A tryptophan in a loop of the gas vesicle synthesis protein GvpLGvpF, from the Chlorobium/Pelodictyon group, marks the site considered here. Helices, strands and other loops of this target complete the surface offered to a 68-residue minibinder.

Target sequence: MPLLIHALILRPEALGGLSSALQHIGDVTGAGPLELVAVKDAGAVAVPLEKVPSPPSQEELLRYADAVEQLAALATILPMRFGSTAASPEELLRMLSANRDPILAALERVEGRVEYSLRILAPGDDGAHPRDLEGSVPDALSGGGIQREYLRRKYQAHRQAEQLSREATELREELKLKLSALDPSMQFVLSDASAFLVDLSILIRRPAAAGLGPVFDLFGKEHPERPLMVTGPWPPYTFSSLTIQ

Starting binder sequence: MSKKRFKEFLESKMSAAEVMEFLANFSEELKTPEEIVRKLREAYENGDVEKVAALLTLLHLVDFYVNR

Structure prediction before any mutation:
């Protein structure tokens, strides 16, 4: 029976009542019968499933995420991407055994830590675009003024993009500097989605997270035109990458 | 959107289960980051803090689970 893997888990043998907790989570989330496959100091939490939806529906995705979030409340875990499968419990056991050391290293990197997502929306795009002029370009006899205005607007758009890119860099570096003071071991991952001026994920030690609010409050006062949108605490989604052979 | 409500959102009170309940009233399924961001902008401009929270939560999950 194929298994849909939800998470890797640190030291499952040290967790009291894990079997009962897995049954409860499976029931209340609708994720199904969560099972543990374990090696020394590590394991995988998975559900038997004949077919894995690809892509999942929004409801299927949220049920999967709900189960992962409840697991994260009980233990140190690495969340798995939806569609991470093993052909059988025996194959999953072989994979865990073969990759035990890198799995443990990844779990230990996130132990005692939580993820936060920091986002600033990019400004709306309501200015003149080069594309706005393309459909109105006249025939060959009408020239100079329309072409000059098209080129001027294109240059202005490029200059605005350069200024925003510089501002984004400055905002990210300011955030990283202030946040690093809370936790010298803090990790950062940057994303370059065009919708966001800043899209920064952080992994912070849980005791240090109490200091986040004051830092974000001060940042908001210093940058009132760039509201910071913060979500968390999250399981270490962004920091769960793992190289398996 | 108020900075005060944004600060209250910092510690996140919205679980995946809460997001499912909130989104159950949407007329369309949001499948891509682009669709989610478009609705996020609308909610943000309207000052709908709960909808912003739900859409940010959904976006983070979709980015991890589906599009990576």
């Amino acid at each position: 029976m194929p298994l849909l893997i939800h998470a890797l888990i640190l030291r499952p043998e040290a967790l009291g009542g894990l079997s009962s907790a897995l049954q409860h989570i499976g029931d209340v989330t609708g994720a199904g019968p969560l099972e543990l496959v374990a090696v020394k100091d590590a394991g995988a939490v998975a559900v038997p499933l004949e077919k894995v939806p690809s892509p999942p529906s929004q409801e299927e995705l949220l049920r999967y995420a709900d189960a992962v979030e409840q697991l994260a409340a009980l233990a140190t875990i690495l969340p798995m991407r939806f569609g991470s499968t093993a052909a059988s419990p025996e194959e999953l056991l072989r994979m865990l055994s073969a990759n035990r050391d890198p799995i443990l290293a990844a779990l230990e990197r996130v132990e005692g830590r939580v993820e936060y997502s920091l986002r600033i929306l990019a400004p709306g795009d309501d200015g003149a675009h080069p594309r706005d002029l393309e459909g109105s370009v006249p025939d060959a006899l009408s020239g100079g003024g329309i072409q000059r205005e098209y080129l001027r607007r294109k240059y202005q758009a490029h200059r605005q993009a350069e200024q925003l890119s510089r501002e984004a860099t400055e905002l990210r570096e300011e955030l990283k500097l202030k946040l690093s003071a809370l936790d010298p071991s803090m990790q950062f991952v940057l994303s370059d989605a065009s919708a966001f001026l800043v899209d920064l994920s952080i992994l912070i030690r849980r005791p240090a997270a109490a200091g986040l609010g004051p830092v974000f409050d001060l940042f908001g006062k210093e940058h009132p035109e760039r509201p910071l949108m913060v979500t968390g605490p999250w399981p270490p989604y962004t920091f769960s990458s793992l190289t398996i052979q | 959107m108020s900075k005060k409500r944004f600060k209250e959102f910092l510690e996140s009170k919205m679980s995946a289960a809460e997001v499912m309940e909130f989104l159950a009233n949407f007329s369309e399924e949001l499948k891509t980051p682009e669709e989610i961001v478009r609705k996020l902008r609308e909610a943000y401009e309207n000052g709908d803090v709960e909808k912003v929270a739900a859409l940010l939560t959904l976006l983070h999950l979709v980015d991890f689970y589906v599009n990576r």

All structures and effects on binding described here are computed predictions, not measurements.

At the start, the binder's third helix sets Thr57, His60 and Leu61 against that tryptophan, Trp234. Its first helix meets target Leu62, and its second meets target Leu121 and Phe196. Each design is made from and compared with the reference, the best binder so far.

## Design 1: S12T+M20F

S12T+M20F scores about level with the starting binder. In the binder's first helix, Met20 lies against target Leu62 and Arg63, whereas phenylalanine meets Glu59 and Leu62. Both offer Leu62 a hydrophobic partner, which may explain the tie. Binder position 12 only grazes the target with either side chain. Neither edit is kept.

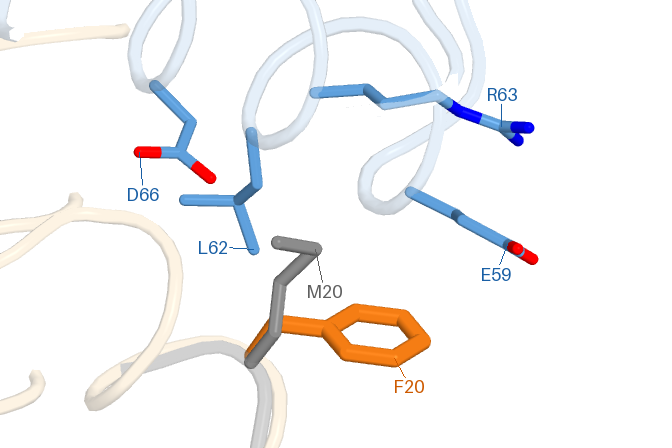
M20F beside target Glu59, Leu62, Arg63 and Asp66, with the old side chain gray, the new one orange and target residues blue. In every panel, a dashed line is a polar contact in that particular model; only those that persist from model to model count as bonds in the text.

## Design 2: F9T

F9T brings a predicted gain and becomes the reference. This binder loop residue rests on target Val230 before and after, while binder Tyr44 gains contact with target Met229. The smaller threonine may let the binder settle better against that target strand.

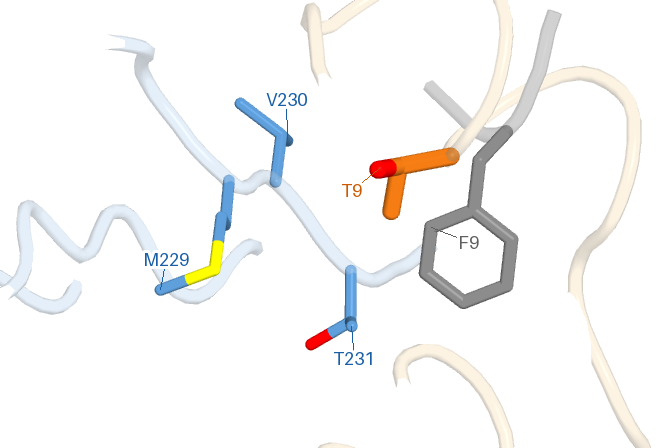
F9T beside target Met229, Val230 and Thr231.

## Design 3: F64Y

With F64Y, the modelled interaction is essentially unchanged. Binder Phe64, in the third helix, nestles against target Pro79, Met80, Arg81 and Tyr237. Tyrosine preserves these contacts and adds hydrogen bonds to Ser240 and the Pro79 backbone. The bonds may only repay the cost of taking a hydroxyl out of water. Phe64 stays.

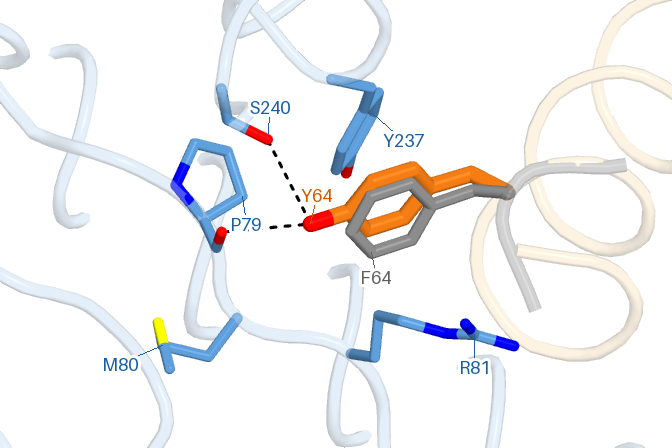
F64Y among target Pro79, Met80, Arg81, Tyr237 and Ser240.

## Design 4: H60Y+F64Y

The predicted effect of H60Y+F64Y is neutral. Binder His60 hydrogen-bonds to target Glu115 and touches Trp234. The longer tyrosine retains both, bonds to Ser201 and Thr238, and reaches Ser117 and Tyr237. Binder Tyr64 bonds to the Pro79 backbone but keeps only Tyr237 as a packing partner, and binder Arg68 loses a backbone hydrogen bond to target Arg81. These changes may cancel, and the reference stands.

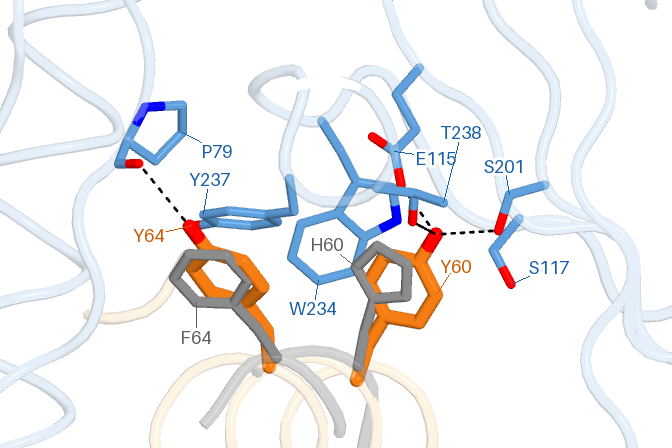
H60Y+F64Y with target Pro79, Glu115, Ser201, Trp234, Tyr237 and Thr238.

## Design 5: K13R

K13R scores neither clearly above nor below the reference. In a binder loop, Lys13 skims target Gly232 and Pro233, and arginine skims only Gly232, so one marginal positive side chain replaces another. Binder Leu30 loses its backbone hydrogen bond to target Gln58 without evident cost. The edit is dropped.

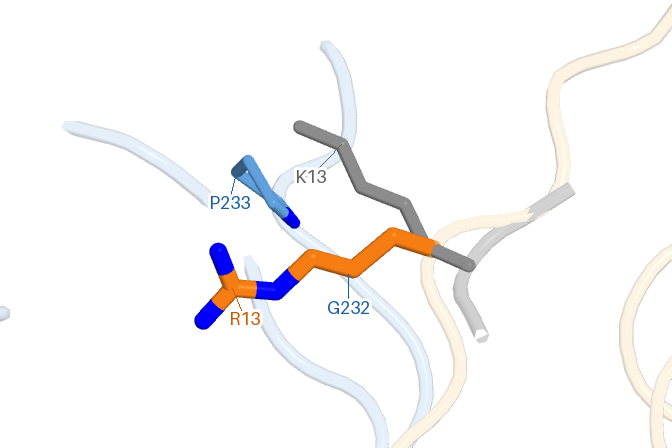
K13R near target Gly232 and Pro233.

## Design 6: E11I+K13S

E11I+K13S is predicted to stabilize the complex, and both edits join F9T in the reference. Glu11, on the binder's strand, has no lasting target contact, but isoleucine lies against target Phe216 and Val230. Its branched hydrocarbon suits both a strand and this nonpolar patch.

Binder Ser13, like the lysine, merely brushes target Gly232 and Pro233. The gain comes although binder Ala16 loses contact with target Leu62 and binder Arg68 loses its backbone bond to Arg81. Ile11 offers a plausible explanation, but neither edit is tested alone, so the credit belongs to the pair.

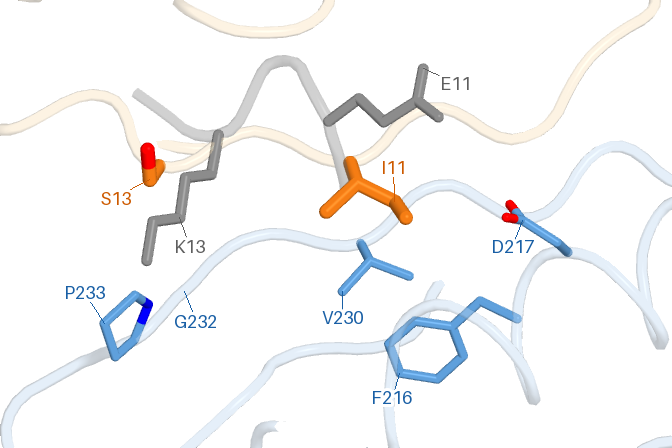
E11I+K13S near target Phe216, Val230, Gly232 and Pro233, with the old binder laid onto the new pose.

## Design 7: V37I

V37I yields no predicted gain or loss. In the binder's second helix, either side chain touches target Ala195, so the extra carbon finds no new partner. The backbone bond from binder Arg68 to target Arg81 returns without apparent benefit. Val37 is retained.

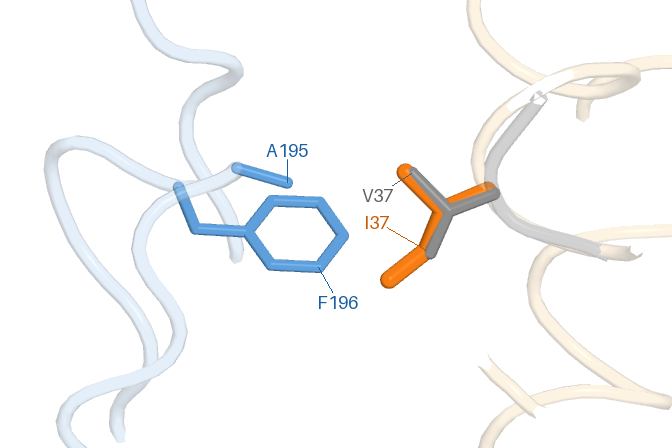
V37I beside target Ala195 and Phe196.

## Design 8: R68N

R68N leaves the modelled interaction about as strong as before. Neither residue holds a steady target contact at the binder's C-terminus, which probably explains why removing the charge matters little. Arg68 stays.

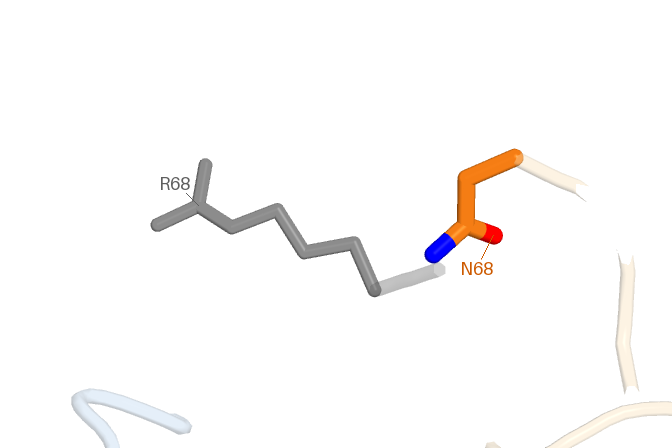
R68N, with the old binder laid onto the new pose and no target residue close enough to draw.

## Design 9: L10D+Y65G

L10D+Y65G is predicted to destabilize the complex. Binder Leu10 pairs its strand backbone with target Leu228 and Val230 and leans on Met229. Aspartate, charged and poorly suited to strands, retains only a glancing contact with Val230.

In the third helix, binder Tyr65 fits against target Leu61, Tyr64, Arg81 and Phe82, whereas glycine scarcely reaches Arg81. Binder Tyr44 also loses target Met229, and gains elsewhere, including binder Ile11 against target Tyr116, do not compensate. Either edit or both could be responsible, and neither is kept.

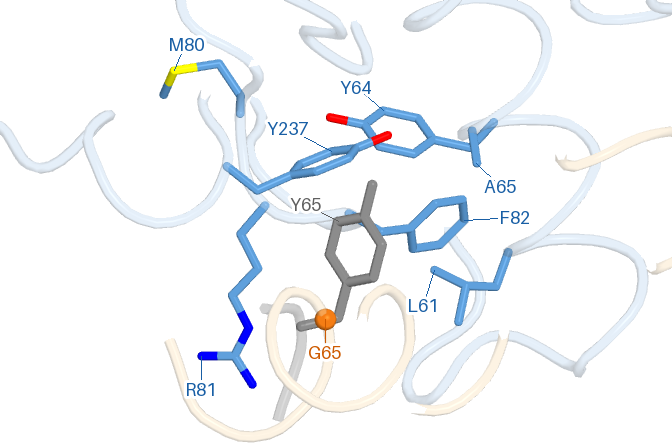
Y65G among target Leu61, Tyr64, Arg81, Phe82 and Tyr237.

## Design 10: E29D

For E29D, the predicted effect is negligible. Glu29, in a binder loop, touches target Gln58 and hydrogen-bonds to its backbone. The shorter aspartate loses this hold, and binder Leu30 also loses its bond to Gln58, suggesting that these contacts contribute little. Glu29 remains.

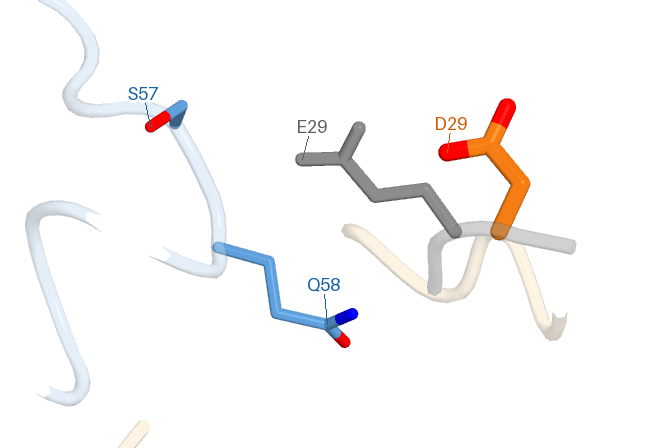
E29D near target Ser57 and Gln58.

## Design 11: M20L+A24K

M20L+A24K scores on a par with the reference. In the binder's first helix, Leu20 keeps methionine's contacts with target Leu62 and Arg63 and adds Glu59, apparently an equivalent hydrophobic fit. Binder position 24 makes no steady contact either way, although neighboring Leu23 now meets target Gln58. Neither edit is adopted.

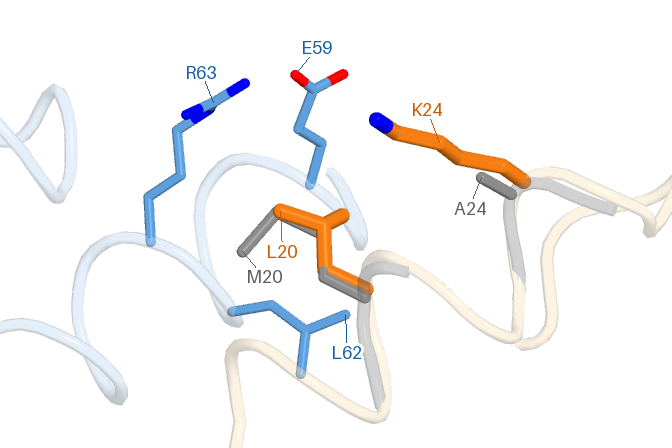
M20L+A24K with target Glu59, Leu62 and Arg63.

## Design 12: A24K

A24K alone has no appreciable predicted effect. Neither alanine nor lysine engages the target. Binder Leu23 again meets target Gln58, so that contact does not require M20L and seems to add little. The reference is unchanged.

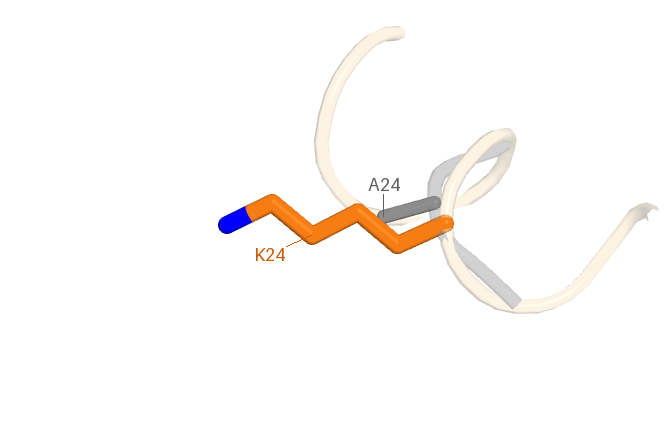
A24K, with no target residue close enough to draw.

## Design 13: M20L+L30A

Under M20L+L30A, the modelled interaction gets neither stronger nor weaker. Binder Leu20 trades target Arg63 for Glu59 while still covering Leu62. Binder Ala30 preserves the loop's hydrogen bond to target Gln58, which uses the backbone and needs no leucine side chain. Binder Glu29 loses its own bond to Gln58. Both edits are set aside.

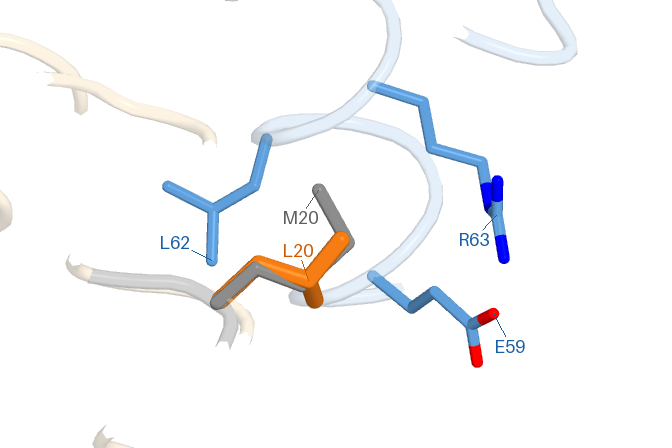
M20L beside target Glu59, Leu62 and Arg63.

## Design 14: L10F+D63I

L10F+D63I scores about the same as the reference. Binder Phe10 maintains leucine's backbone pairing and its contact with target Met229. In the third helix, Ile63 gives up aspartate's salt bridge to target Arg119, and binder Leu59 loses that arginine too, while binder Thr9 gains a hydrogen bond to the target's Leu228 backbone. The salt bridge may be dispensable, or its loss may be offset. Neither edit is carried forward.

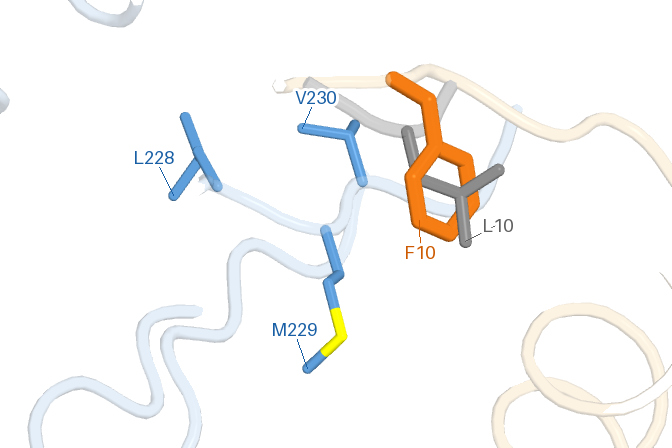
L10F beside target Leu228, Met229 and Val230.

## Design 15: S12Y

S12Y produces a predicted loss. In the reference, binder Ser12 pairs its backbone with target Val230 and Gly232. Tyrosine keeps those bonds and adds contact with Thr231, but binder Leu10 loses its backbone bond to Leu228 and its contact with Met229. The bulky ring may shift the strand, at a cost that new contacts from binder Ile11, Ala16 and Arg41 do not recover. Ser12 stays.

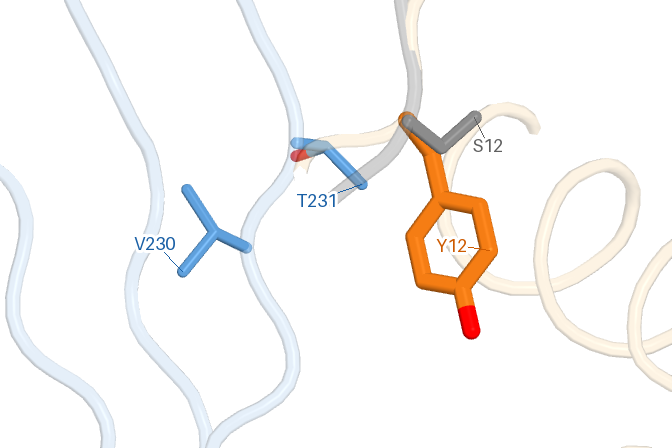
S12Y beside target Val230 and Thr231.

## Design 16: E28I

E28I makes no clear difference to predicted binding. This binder loop position has no persistent target contact as glutamate or isoleucine, so the added hydrophobic surface presumably has nothing to cover. The edit is not kept.

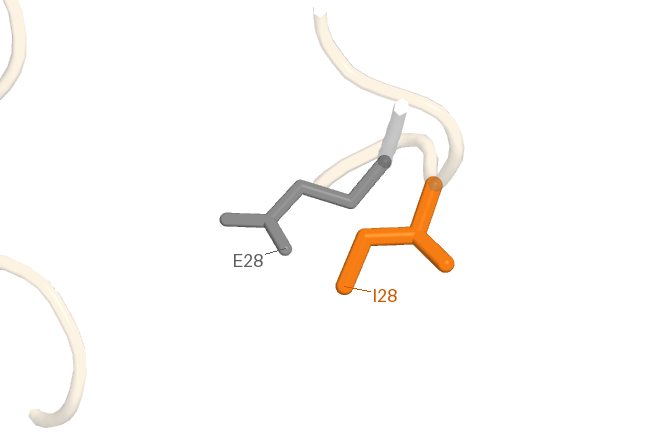
E28I, with no target residue near enough to be shown.

## The resulting binder

The best binder overall is design 6, carrying F9T+E11I+K13S. It scores far above the start, and its interface is predicted with confidence.

Final binder sequence: MSKKRFKETLISSMSAAEVMEFLANFSEELKTPEEIVRKLREAYENGDVEKVAALLTLLHLVDFYVNR

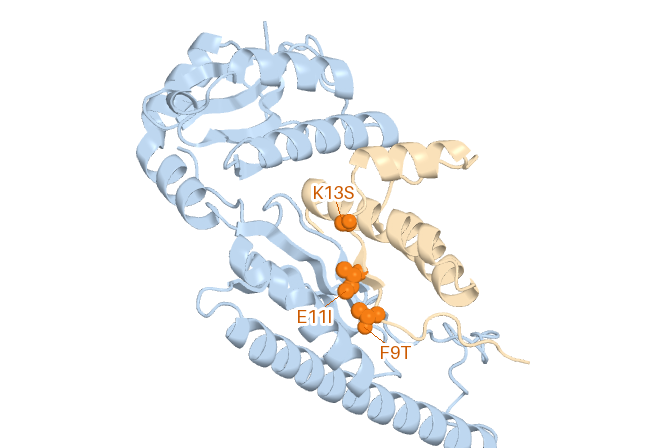
The whole final complex, with the target pale blue, the binder pale orange and side chains that differ from the start as orange spheres.

The predictions favor a binder strand whose positions 10 and 12 pair with the target backbone at Leu228, Val230 and Gly232. They prefer threonine to phenylalanine at 9 and support hydrophobic leucine or phenylalanine at 10. They also favor isoleucine at 11 against target Phe216 and Val230, tested together with serine at 13, and a small residue at 12.

In the modelled helices, binder position 20 accepts several hydrophobic side chains against target Leu62. Rings at binder positions 60 and 64 meet target Trp234 and Tyr237, and binder Tyr65 fills the patch around target Tyr64 and Phe82. Extra hydroxyls at 60 and 64 bring no predicted benefit, nor do the edits tried at peripheral positions 24, 28, 29 and 68. The changes to avoid, according to the predictions, are a bulky ring at 12 and the combination of aspartate at 10 with glycine at 65.